# Mutating an antibody Fv against a bacterial acyltransferase

Target, a bacterial acyltransferase: MPPNPYNAHARITGEPVIGEGTWIGAFTVLDGGGGLLRIGDGCDIAAGAQIYTHSSMRRCVSGRAYGAVDREAVSIGNHVFVGPHVTIMPGVSVGDSAAILAGSVVTRDVAARSLVAGVPARPIGHLDIDGAEVRVVYHRAEQDPGTAV

Starting Fv, numbered sequentially along each chain: VH: EVQLQESGPSLVKPSQTLSLTCSVTGDSITDGLRSWIRKFPGNKLEYMGYIYPDDEILYHPSLKSRISITRDTSKNQYYLQLNSVTTEDTATYYCASKNGAVWGAGTTVTVSS VL: DIVLTQSPATLSVTPGDSVSLSCRASQSVKFAVHWYQQKSHESPRLLIKYVDLLESGIPSRFSGSGSGTDFTLSINSVETEDFGMYFCQQARRGSLTFGGGTKLEIK

All structures and binding effects described here are computed predictions, not measurements.

## Round 1: VH D31H and VL Y50F

What happens when an aspartate in CDR-H1 becomes histidine and a tyrosine in CDR-L2 loses its hydroxyl?

Result: Predicted binding is stronger, and this design becomes the incumbent, the basis for further mutations. VH D31 only grazed the target, whereas histidine lies against target M1, P2 and P3 and hydrogen-bonds to the backbones of M1 and G14. VL F50 keeps the tyrosine's contacts with target L36 and R38 but loses V17. The histidine seems the likelier contributor, though neither mutation is tested alone.

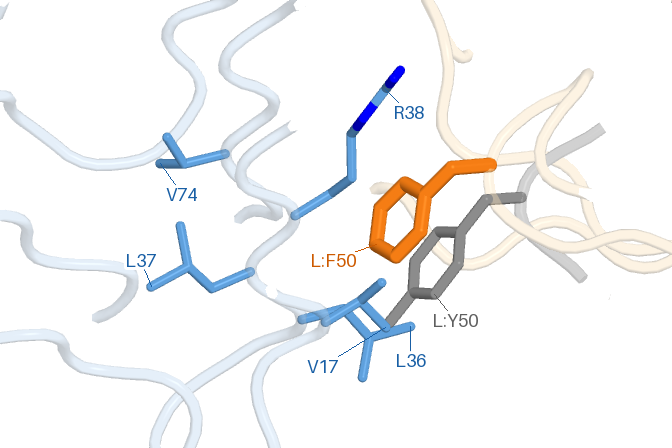
VL Y50F beside target V17, L36 and R38, with the old side chain gray, the new one orange and target residues blue. In every panel, a dashed line is a polar contact in that particular model; the description keeps to bonds found in a majority of the models.

## Round 2: VH E56D

Does the length of this CDR-H2 acid matter?

Result: Shortening it is predicted to be neutral, so E56 stays. Aspartate gives up the packing and hydrogen bond with target V69 but preserves the salt bridge to target R71, suggesting that the V69 contacts add little.

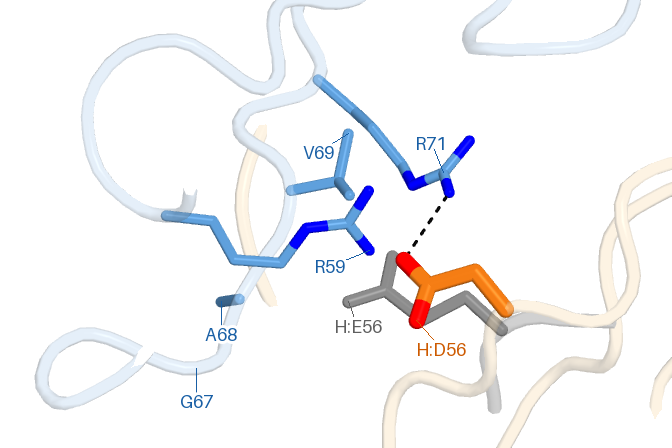
VH E56D near target V69 and R71.

## Round 3: VH Y52F

What does removing this CDR-H2 tyrosine's hydroxyl do?

Result: Predicted binding is about the same, and the incumbent stands. Both rings rest against target G34 and R71, so the hydroxyl appears dispensable.

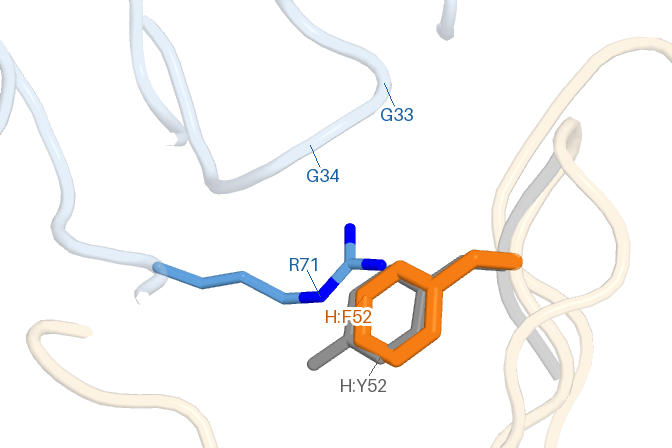
VH Y52F with target G33, G34 and R71.

## Round 4: VL G94P

How does CDR-L3 respond when flexible glycine becomes rigid proline?

Result: The design is predicted to bind more tightly, and P94 is carried forward. Glycine scarcely reached target R71, while the proline ring settles against it. Proline also restricts the backbone, which may steady the loop.

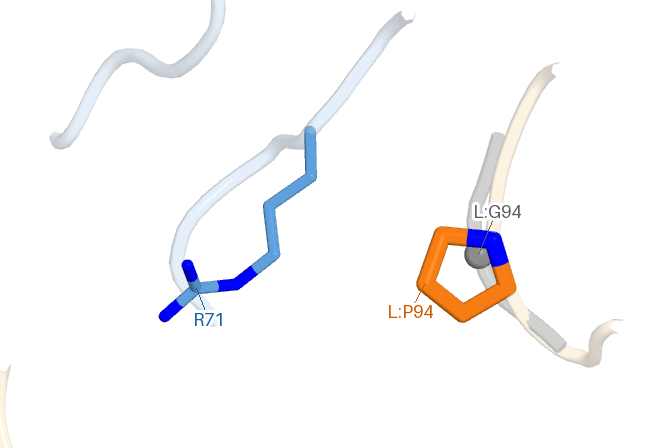
VL G94P beside target R71.

## Round 5: VH Y52F

Does this mutation behave differently with VL P94 in place?

Result: It is again predicted to be neutral, and Y52 remains. Phenylalanine still reproduces the tyrosine's contacts with target G34 and R71.

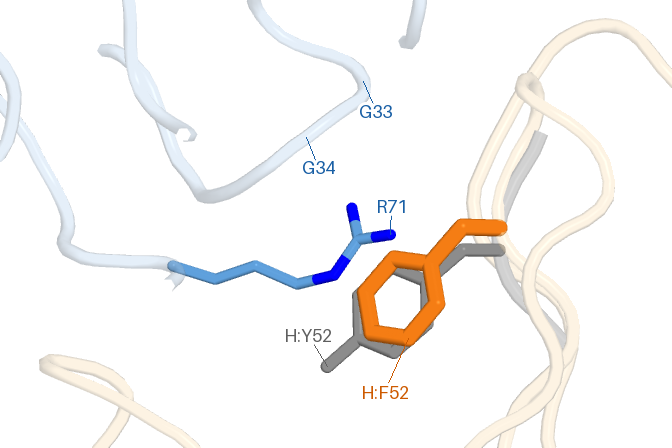
VH Y52F near target G33, G34 and R71.

## Round 6: VL F50W and VL L53Y

What comes of placing two larger aromatic side chains in CDR-L2?

Result: Expected affinity is essentially unchanged, so neither is kept. VL F50 touches target L36, R38 and S75 in the incumbent, and tryptophan adds V17, L37 and A73. VL Y53 leans on target V17, which leucine only brushed. More contact does not necessarily mean stronger predicted binding.

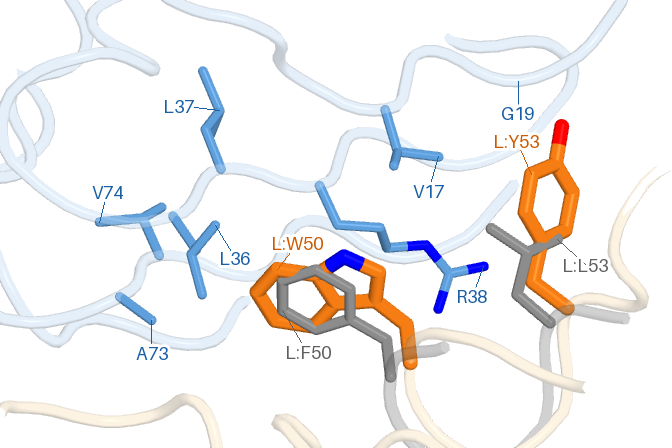
VL F50W and L53Y with target V17, L36, L37, R38 and A73.

## Round 7: VL P94W

What if the CDR-L3 proline gives way to tryptophan?

Result: The design is predicted to bind far more weakly, and P94 stays. Proline's contact with target R71 disappears, and tryptophan finds no lasting replacement. The salt bridge from VL R92 to target E72 also goes, along with VH packing against target M1 and G33. The bulky ring may fit poorly enough to shift the whole Fv.

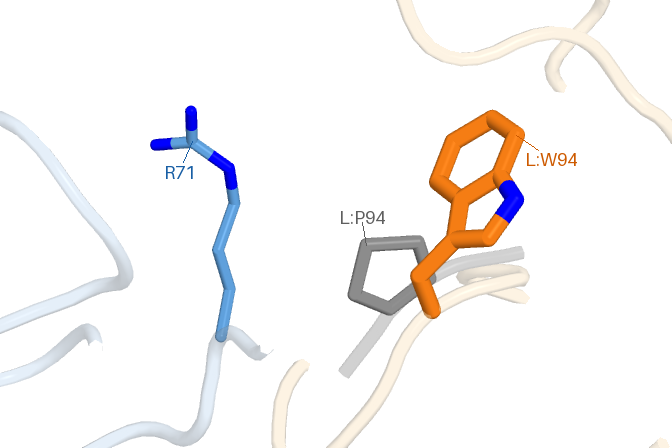
VL P94W beside target R71.

## Round 8: VH D54W

How does a large aromatic compare with a small acid in CDR-H2?

Result: The mutation is predicted to be strongly deleterious and is discarded. VH D54 forms a salt bridge with target R71, which tryptophan cannot do. The mutant complex cannot be modelled reliably, so lost charge and added bulk are only possible causes.

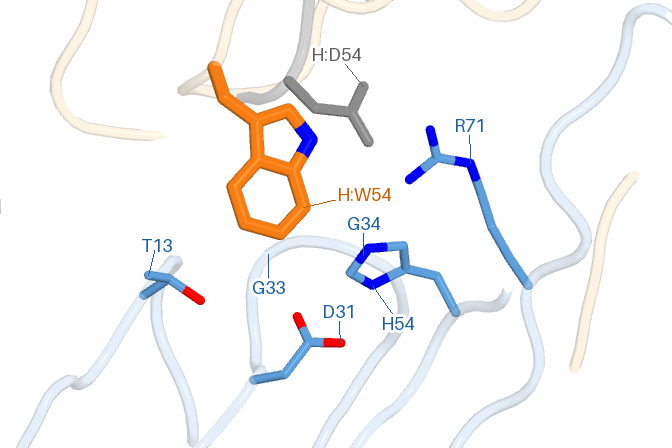
VH D54W near target G33, G34, H54 and R71.

## Round 9: VH Y52E

With target R71 nearby, what does trading the ring for an acid do?

Result: It is expected to reduce affinity greatly, so Y52 is retained. Glutamate forms a salt bridge with target R71 and touches G33, but the ring's packing against G34 and R71 is gone. VH D54 loses its own bridge to that arginine, and VH P53 and H31 lose packing too. The acids may compete for one partner, at a position that seems to need a ring.

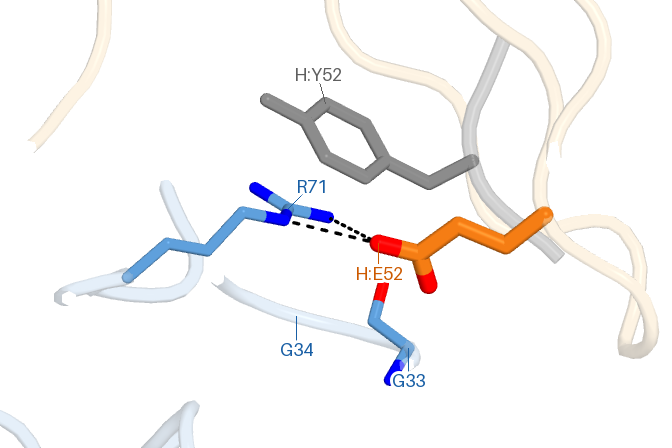
VH Y52E with target G33, G34 and R71.

## Round 10: VL A32R and VL F50Q

What follows when two nonpolar residues, in CDR-L1 and CDR-L2, turn polar?

Result: Predicted binding is much weaker, and both mutations are dropped. In the incumbent, VL A32 just reaches target A73, and VL F50 covers target L36, R38 and S75. No dependable placement emerges for the mutant. Arginine may crowd the interface, or glutamine may replace the ring poorly, but their effects cannot be separated.

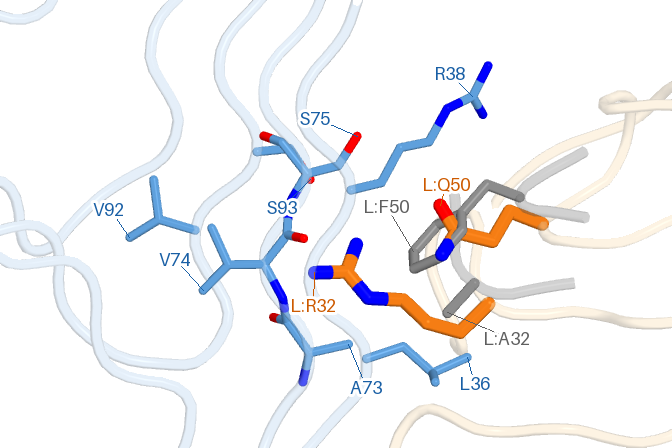
VL A32R and F50Q near target L36, R38, A73 and S75.

## Round 11: VL R92S

How much does this CDR-L3 arginine's charge contribute?

Result: Serine leaves predicted affinity about level, and the incumbent holds. The salt bridge to target E72 vanishes, while the main-chain hydrogen bond with target A73 survives. The bridge apparently offers little net benefit, as is common when charges must shed water to pair.

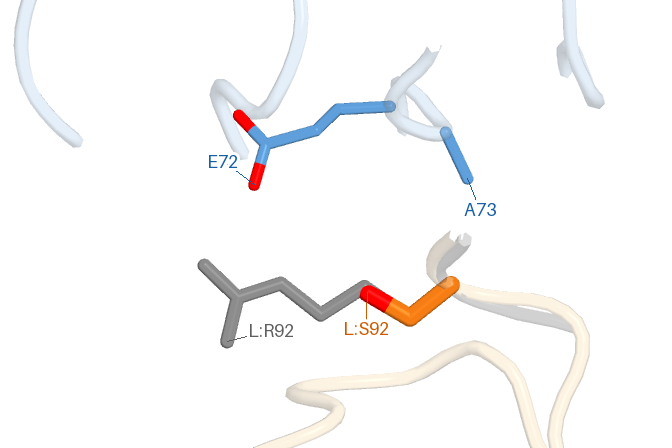
VL R92S beside target E72 and A73.

## Round 12: VH D54E and VL R92S

What if that serine is combined with a longer acid in CDR-H2?

Result: The pair is predicted to be neutral and is not adopted. VH E54 bridges to target R71 as aspartate did. VL S92 again loses target E72 and keeps A73.

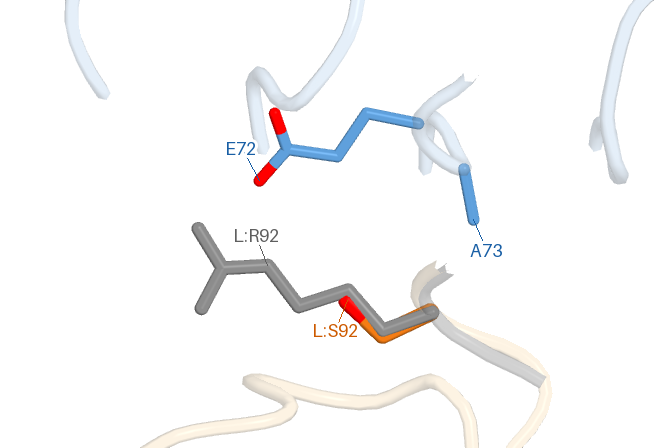
VL R92S with target E72 and A73.

## Round 13: VL F50H

How does a smaller, polar ring fare in CDR-L2?

Result: Modelled binding is comparable, so F50 stays. Histidine maintains contact with target L36 and R38, exchanges S75 for V17, and adds a backbone hydrogen bond to R38. Various flat rings evidently fit here.

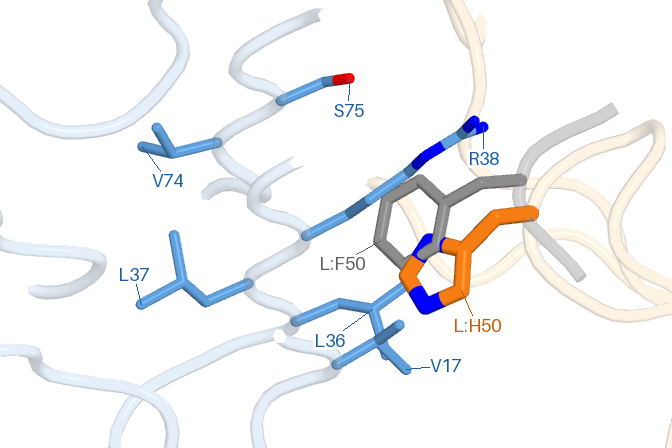
VL F50H near target V17, L36, R38 and S75.

## Round 14: VL R92Q

What does a neutral amide do in place of this arginine?

Result: It is expected to enhance affinity, and Q92 joins the incumbent. Glutamine replaces the salt bridge to target E72 with a hydrogen bond, keeps the main-chain bond with target A73, and adds another to that residue's backbone. It plausibly offers reach that serine lacks without the cost of burying arginine's charge.

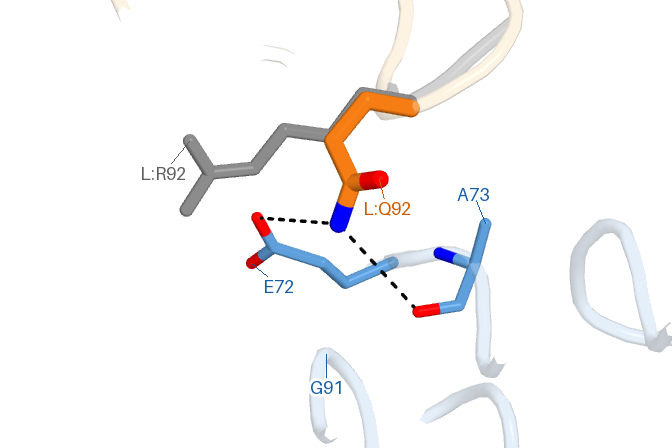
VL R92Q beside target E72, A73 and G91.

## Round 15: VH R34P

What happens when proline replaces an arginine in CDR-H1?

Result: Predicted binding hardly changes, and R34 remains. Its salt bridge to target E15 is lost, and proline makes no persistent contact. New interactions elsewhere, including a bridge from VL D52 to target R38, may compensate.

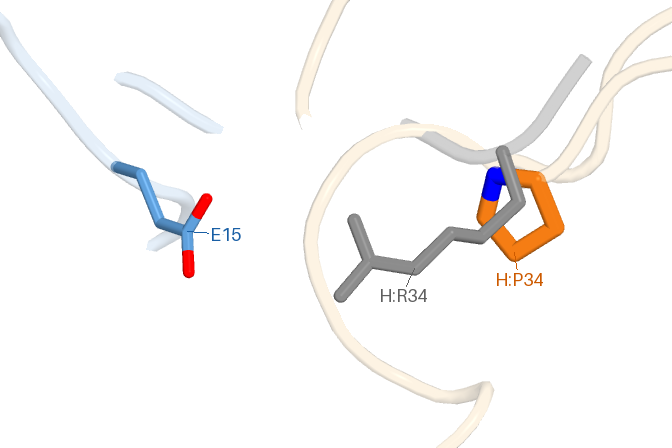
VH R34P near target E15.

## The design with VH D31H and VL Y50F, R92Q and G94P

The best design is the incumbent from round 14, predicted to bind far more tightly than the starting Fv, with a confidently modelled interface.

Final sequence: VH: EVQLQESGPSLVKPSQTLSLTCSVTGDSITHGLRSWIRKFPGNKLEYMGYIYPDDEILYHPSLKSRISITRDTSKNQYYLQLNSVTTEDTATYYCASKNGAVWGAGTTVTVSS VL: DIVLTQSPATLSVTPGDSVSLSCRASQSVKFAVHWYQQKSHESPRLLIKFVDLLESGIPSRFSGSGSGTDFTLSINSVETEDFGMYFCQQAQRPSLTFGGGTKLEIK

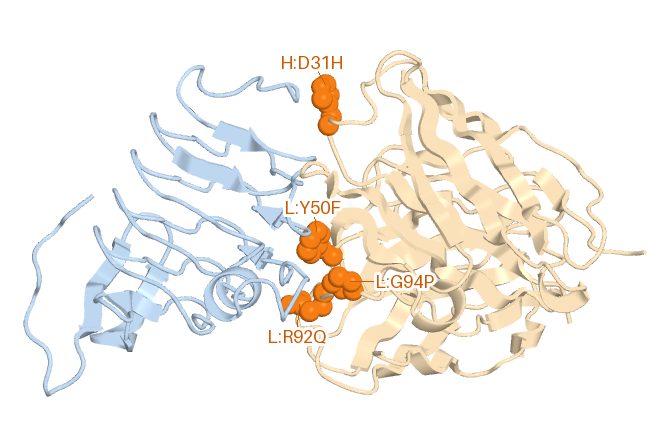
The whole final complex, with the target pale blue, the binder pale orange and mutated side chains as orange spheres.

## What this target wants

The predictions favor surrounding target R71 with an aromatic ring at VH 52, acids of either length at VH 54 and 56, and proline at VL 94. They favor a ring at VL 50 against target L36 and R38, and glutamine at VL 92 to hydrogen-bond with target E72 and A73. Histidine at VH 31 engages the target's N-terminus, although its predicted benefit is seen only together with VL Y50F.

They argue against tryptophan at VH 54 or VL 94, glutamate at VH 52, and the combination of VL A32R and F50Q. Extra contacts or a new salt bridge alone do not ensure tighter predicted binding.